The surface of Repetin that this minibinder covers is a patch of loops, where glycine-rich stretches of backbone run among hydrophobic side chains and a few lysines. All structures here are models, and each outcome is a computed shift in binding that has not been measured.

The target sequence: MHIRRGITAAALAAVTATAGITLAAPAAYASNTTSSTVYKFYPGGGYKSTRTGEIDFVVTTTRDSKGDLVSASGTLSGHNNIQGQALGINMNFTQPYASGSSAGFTLTGKVVLQACIAKKLPVCGPSGTITFTDTVLKYGPQTPATAKSSNGNLWPIFSTP

The starting binder: SKDYDLDNMEFDEEDIYNILFIMEQLGVNQKEIIKKYERIKDNPKEYKKFMKKLVKFLRKRLA

The binder's second helix makes most of the initial contact, reaching the target's Gly44, Gly45, Tyr47, Ala115 to Ile117, Gly125, Pro126, Leu154 and Trp155. Each variant is made from and compared with the template, the best design up to that point, beginning with the starting binder.

Is the K36E version a better binder than the template? No, they are predicted to be about on par. Position 36, in the binder's third helix, has no lasting contact with the target as lysine or glutamate, which probably explains why reversing its charge matters so little. The template stays.

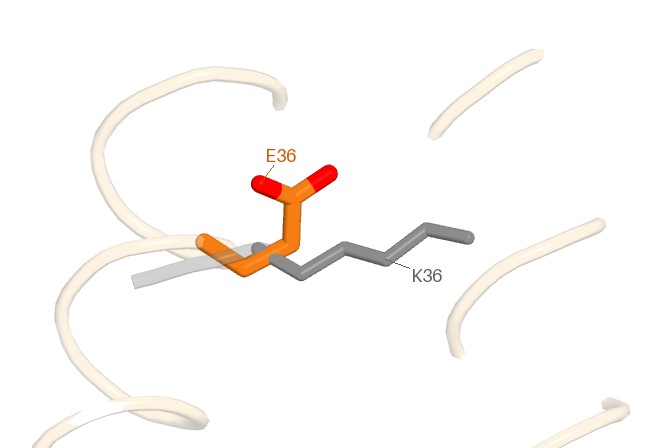
K36E, with no target residue near enough to draw; in the close-ups the old side chain is gray, the new one orange and target residues blue. Only one of the repeated predictions is pictured each time, with dashes for its possible hydrogen bonds; a bond that most other predictions lack is treated as absent in the text.

Does Q25R give a better binder, a worse one or an equivalent one? A worse one, by prediction, so it is dropped. Gln25, in the second helix, rests against the target's Pro126 and Leu154 and hydrogen-bonds to the Leu154 backbone. Arginine keeps only Pro126, suggesting that the shorter amide has the right reach for this loop.

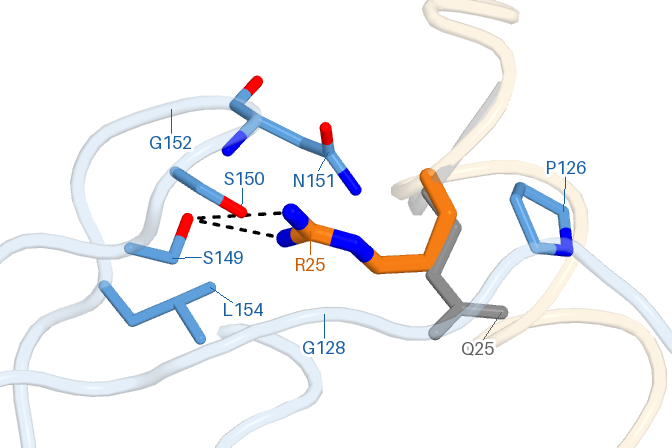
Q25R near the target's Pro126, Gly152 and Leu154, with the old binder laid onto the new pose.

Hypothetically, would F11Y/F21S/K41N tighten or loosen the binder's grip on the target? Loosen it greatly, the prediction says, and the variant is discarded. The binder's loop residues Phe11 and Lys41 have no persistent target contacts, whereas its Phe21 covers the target's Gly44, Gly45, Ala115 and Trp155. Shrinking that ring to serine is a plausible cause, but the changes come together and the variant cannot be placed reliably on the target.

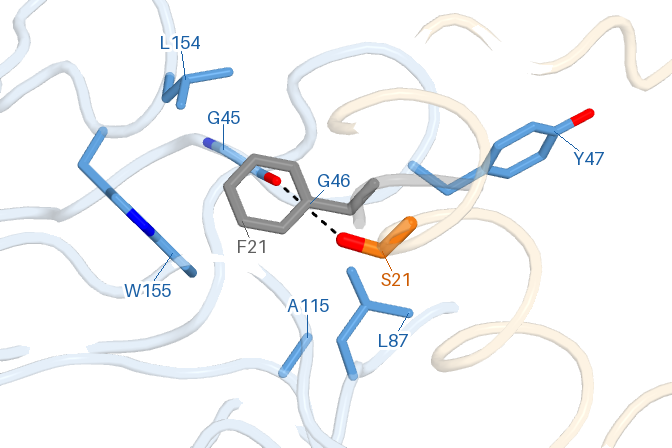
F21S with the target's Gly45, Gly46, Tyr47, Ala115 and Trp155.

Does the N8G variant still hold onto the target as well as before? Yes, it is expected to hold about as well. Neither asparagine nor glycine at this spot in the binder's first helix engages the target consistently, so removing the side chain seems to cost little. The template keeps Asn8.

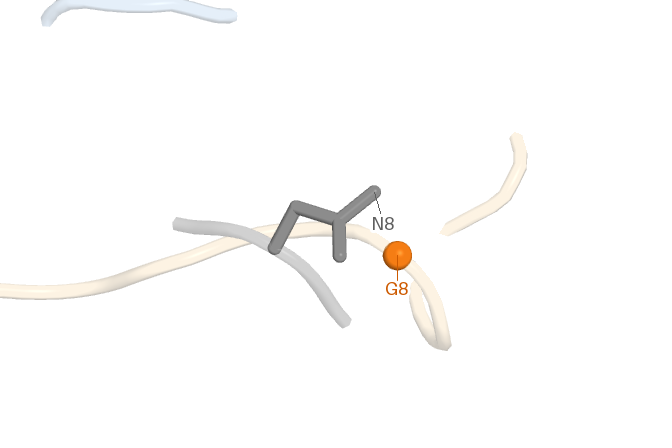
N8G, with no target residue close enough to be drawn.

Which direction does affinity move with M9E/K36E/R59Q? Predicted affinity stays roughly put, and so does the template. In the binder's loop before the second helix, Glu9 leans on the target's Leu121 as methionine did. Gln59, in the fourth helix, takes over arginine's contact with the target's Val123, and position 36 remains uninvolved. The carbon stems of these polar side chains may be enough for such contacts.

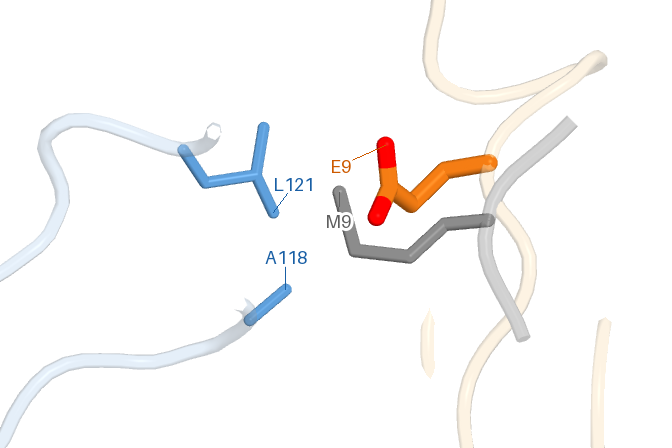
M9E beside the target's Ala118 and Leu121.

Is the D15H/I19F/I34L version a better binder than the template? No, the two are modelled as about equal, and none of these changes is kept. His15 sits more fully against the target's Ile117 and Ala118 than aspartate did, and Phe19 meets Ile117 as isoleucine did. Leu34, however, only grazes the target's Tyr47, where isoleucine was seated. The binder's Asn18 gains a hydrogen bond to the Ile117 backbone, while its Ile22 trades Ile117 for Cys116. Gains and losses may cancel.

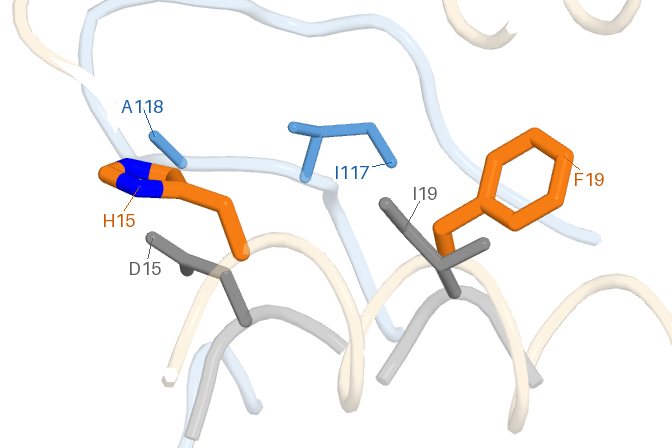
D15H/I19F beside the target's Ile117 and Ala118.

Is the binder with I19A better, worse or equivalent? Better, according to the prediction, and I19A enters the template. Alanine, in the second helix, still touches the target's Ile117. In the binder's preceding loop, Glu10 gains a salt bridge to the target's Lys120 and Phe11 reaches Ala118, although the binder's Gln25 loses some contact with Leu154. The benefit may come from that loop settling against the target. Simple relief of crowding is a doubtful explanation, since bulky Phe19 was tolerated in the previous variant.

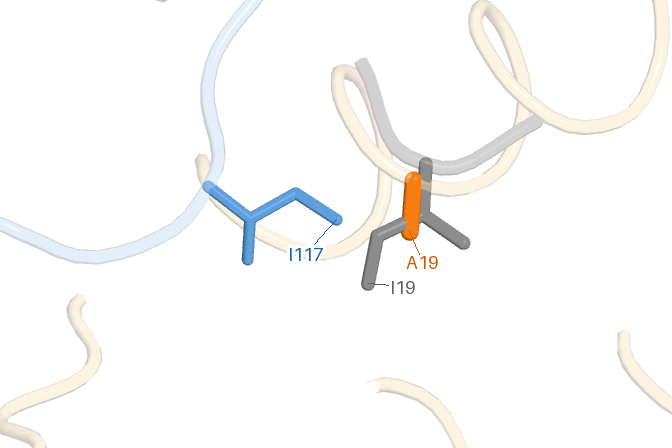
I19A beside the target's Ile117.

Would E10D/E14T/I22L leave this binder worse off or improve it? Much worse off, as computed, so the template stands. The shorter Asp10 loses the salt bridge to the target's Lys120. Thr14 rests on Ala86, which glutamate only brushed. Leu22 retains the target's Ala115 and Ile117 but lets go of Gly125, and the binder's Gln25 slips off Pro126. With losses at both ends of the second helix, no single change can be blamed.

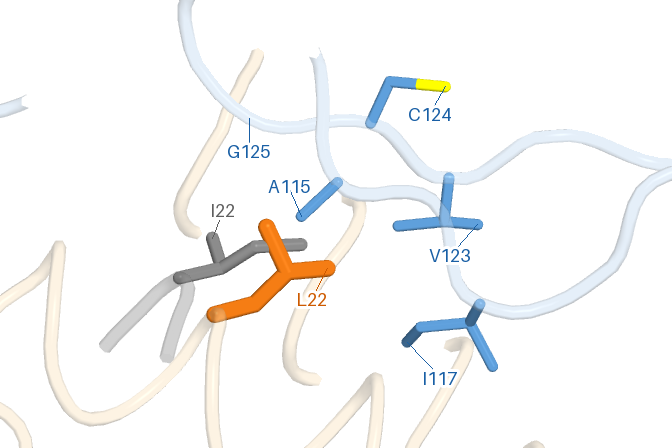
I22L among the target's Ala115, Ile117, Val123, Cys124 and Gly125.

Does the M9E/F21E/E24R variant hold on as well as the template? Yes, and it is predicted to hold even better, so all three changes are carried forward. Methionine at position 9 lay against the target's Ala118 and Leu121; glutamate now hydrogen-bonds to the backbone of Lys119, Lys120 and Leu121. Glu21 gives up phenylalanine's contact with the target's Trp155 but bonds to the backbone of Gly45 and Gly46. Arg24 bonds to the backbone of Asn153 and Leu154, where glutamate only skimmed the Gly45 to Tyr47 stretch. The binder's Asn8 also gains a backbone hydrogen bond with Lys120, while its Glu10 loses the salt bridge.

Carboxylates suit exposed backbone NH groups and arginine suits carbonyls, so the gain plausibly comes from pairing with the target's main chain. The credit cannot be divided, and M9E brought no such bonds in its earlier combination.

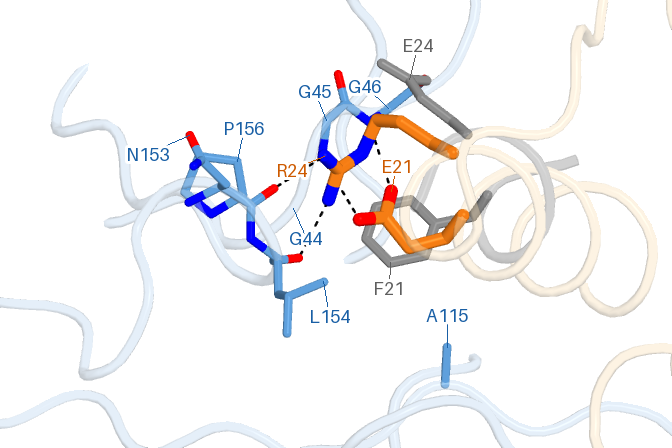
F21E/E24R with the target's Gly44, Gly45, Gly46, Ala115, Asn153 and Leu154.

Which way does Y17F move the affinity? Hardly at all in the prediction, and Tyr17 stays. Either ring on the binder's second helix lies against the target's Tyr47, so the hydroxyl appears dispensable. New contacts from the binder's Glu10 to Lys119 and Lys120 bring no evident benefit.

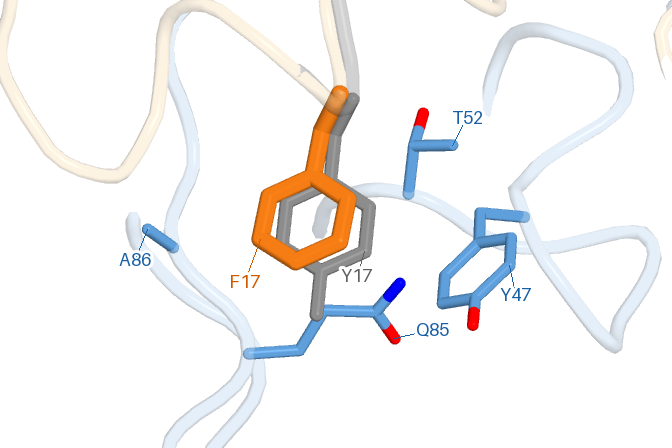
Y17F near the target's Tyr47, Thr52, Gln85 and Ala86.

Is the version with I22L alone a better binder than the template? No, it is predicted to be poorer, and Ile22 remains. Isoleucine fits against the target's Ala115, Cys124 and Gly125. Leucine keeps Ala115 and touches Ile117 but leaves the other two, and the binder's Asn18 loses contact with Ala115. Since these side chains are isomers, shape seems to matter here beyond hydrophobicity. This change may account for part of the earlier loss with E10D/E14T/I22L.

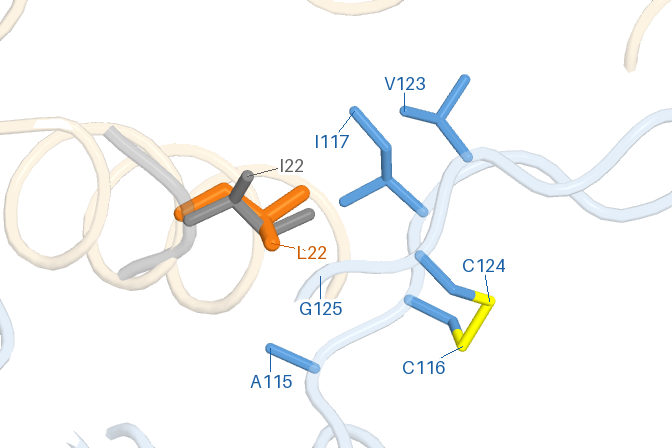
I22L with the target's Ala115 to Ile117 and Val123 to Gly125.

Does K2R yield a better, worse or equivalent binder? A roughly equivalent one in the model, leaving the template as it is. The change preserves a positive charge in the binder's first helix, and neither side chain settles on the target.

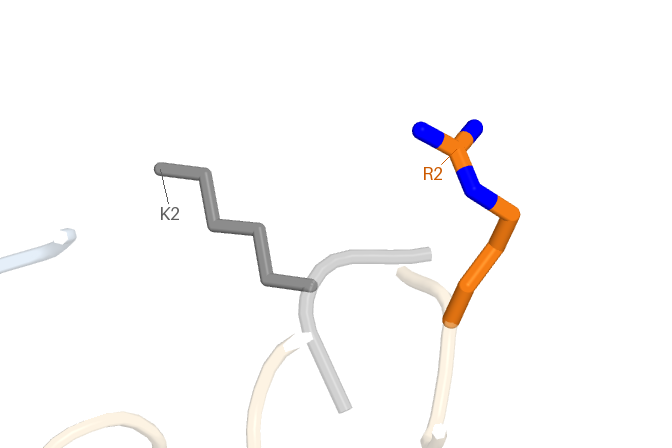
K2R, with the old binder laid onto the new pose and no target residue near enough to draw.

Hypothetically, would E21F/R24E/N29D help or hurt binding? It is predicted to hurt, and the variant is set aside. Phe21 regains the target's Trp155 but cannot make glutamate's bonds to the Gly45 and Gly46 backbone. Glu24 touches Gly46 and forfeits arginine's bonds to Asn153 and Leu154. The binder's Glu38 also loses its hydrogen bond to Tyr47 and its salt bridge to Lys48. Loop position 29 is out of contact either way, so the result supports Glu21 and Arg24 as a pair, without separating them or excluding an effect of Asp29.

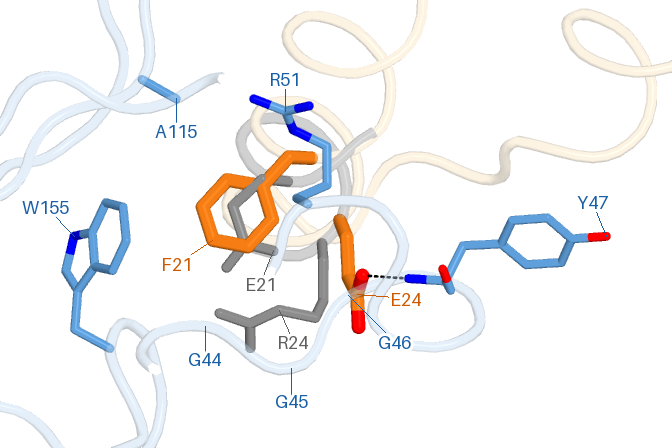
E21F/R24E with the target's Gly44 to Tyr47, Ala115 and Trp155.

Does the E10D variant keep its hold on the target? Yes, about as well as before by prediction, and the template retains Glu10. In this template the binder's Glu10 merely brushes the target's Ala118 and Lys119, and aspartate still brushes Lys119. With the Lys120 salt bridge already gone, there is probably little to lose by shortening it.

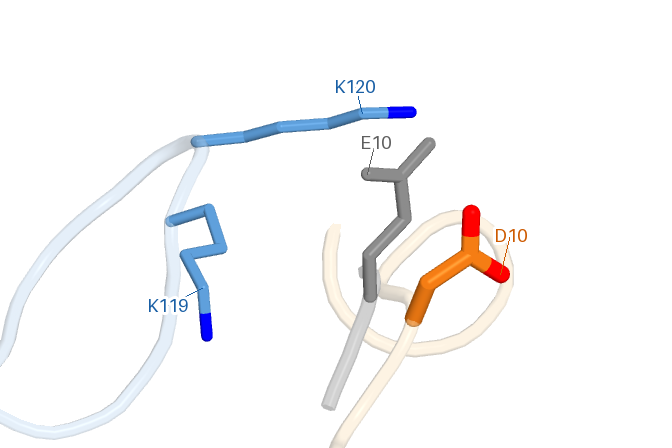
E10D near the target's Lys119 and Lys120.

Where does affinity go with D15E/A19V/L20K? Sharply downward, as computed, so these changes are left behind. Glu15 still touches the target's Ile117 but lacks aspartate's hydrogen bond to the Ala118 backbone. Val19 keeps alanine's contact with Ile117, while the charged Lys20 abandons Tyr47, against which leucine rested. The binder's Asn8 and Glu9 also lose backbone bonds to the target's Lys120 and Lys119, respectively. Disturbing both the Tyr47 patch and the lysine loop could explain the fall, though each change's share is unknown.

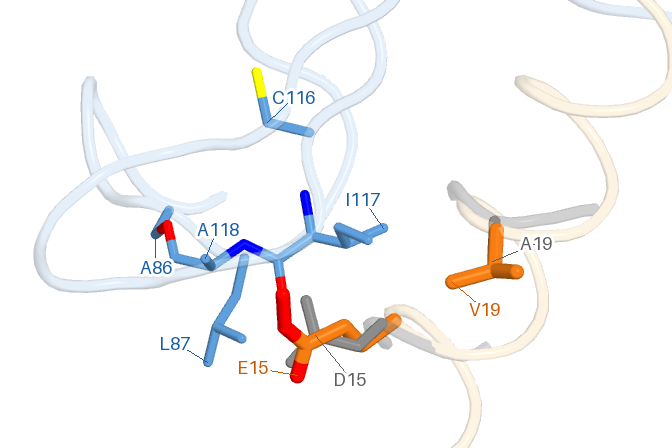
D15E/A19V near the target's Cys116, Ile117 and Ala118.

Is the E9M/N18L/I22V version a better binder than the template? No, it is predicted to be far poorer, and the template is unchanged. Met9 only grazes the target's Ala118, losing glutamate's bonds to the backbone from Lys119 to Leu121. Leu18 finds contacts with the target's Thr52, Leu87, Gly88 and Ile89, but cannot reproduce asparagine's hydrogen bonds to the Gly88 and Cys116 backbone. The smaller Val22 keeps Ala115 without reaching Cys124 or Gly125. The new hydrophobic contacts apparently cannot repay these combined losses.

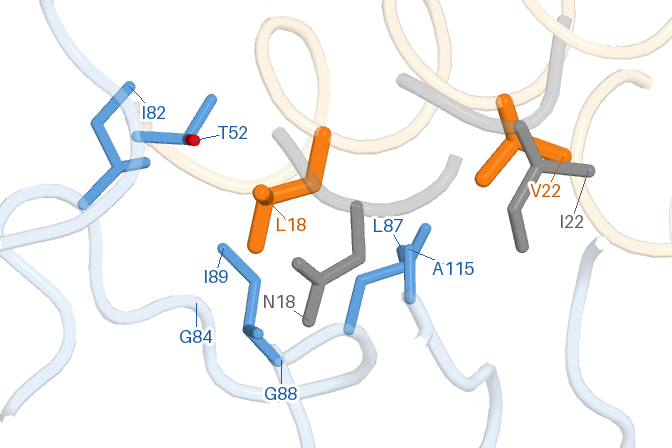
N18L/I22V with the target's Thr52, Leu87, Gly88, Ile89 and Ala115.

The best design overall carries M9E/I19A/F21E/E24R. It is predicted to bind far better than the starting binder, with a confidently modelled interface.

Its sequence: SKDYDLDNEEFDEEDIYNALEIMRQLGVNQKEIIKKYERIKDNPKEYKKFMKKLVKFLRKRLA

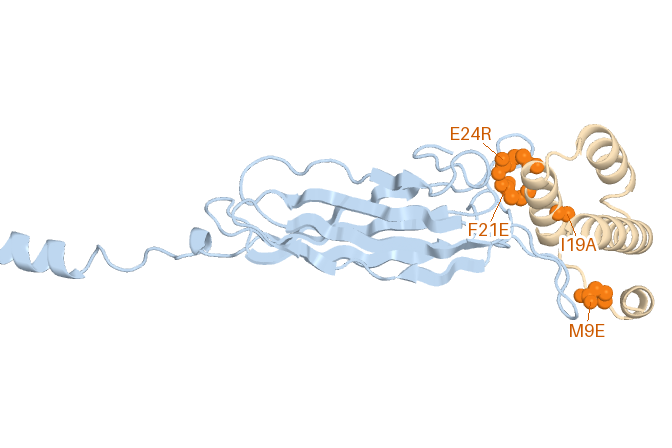
The whole final complex, with the target pale blue, the binder pale orange and the side chains that differ from the start as orange spheres.

What does this target want from a binder? The predictions favor polar side chains that pair with the exposed backbone of its loops. On the binder, these are Glu9 for Lys119 to Leu121, Asp15 for Ala118, Asn18 for Gly88 and Cys116, Glu21 for Gly45 and Gly46, Arg24 for Asn153 and Leu154, and Gln25 for Leu154. Only Gln25 among these is tested alone, so the others rest on contacts and combined changes.

Between those bonds, the predictions favor closely fitted nonpolar groups: isoleucine at binder position 22 against the target's Ala115, Cys124 and Gly125, and alanine at 19 against Ile117. The target's Tyr47 is met by an aromatic ring at 17, tyrosine or phenylalanine, together with Leu20 and Ile34. Binder positions 2, 8, 10 and 36 tolerate the single changes tried.

The predictions argue against leucine at 22 and arginine at 25. Less certainly, they disfavor serine at 21, lysine at 20, and replacing the backbone-bonding residues at 9, 18 or 21 with hydrophobic ones.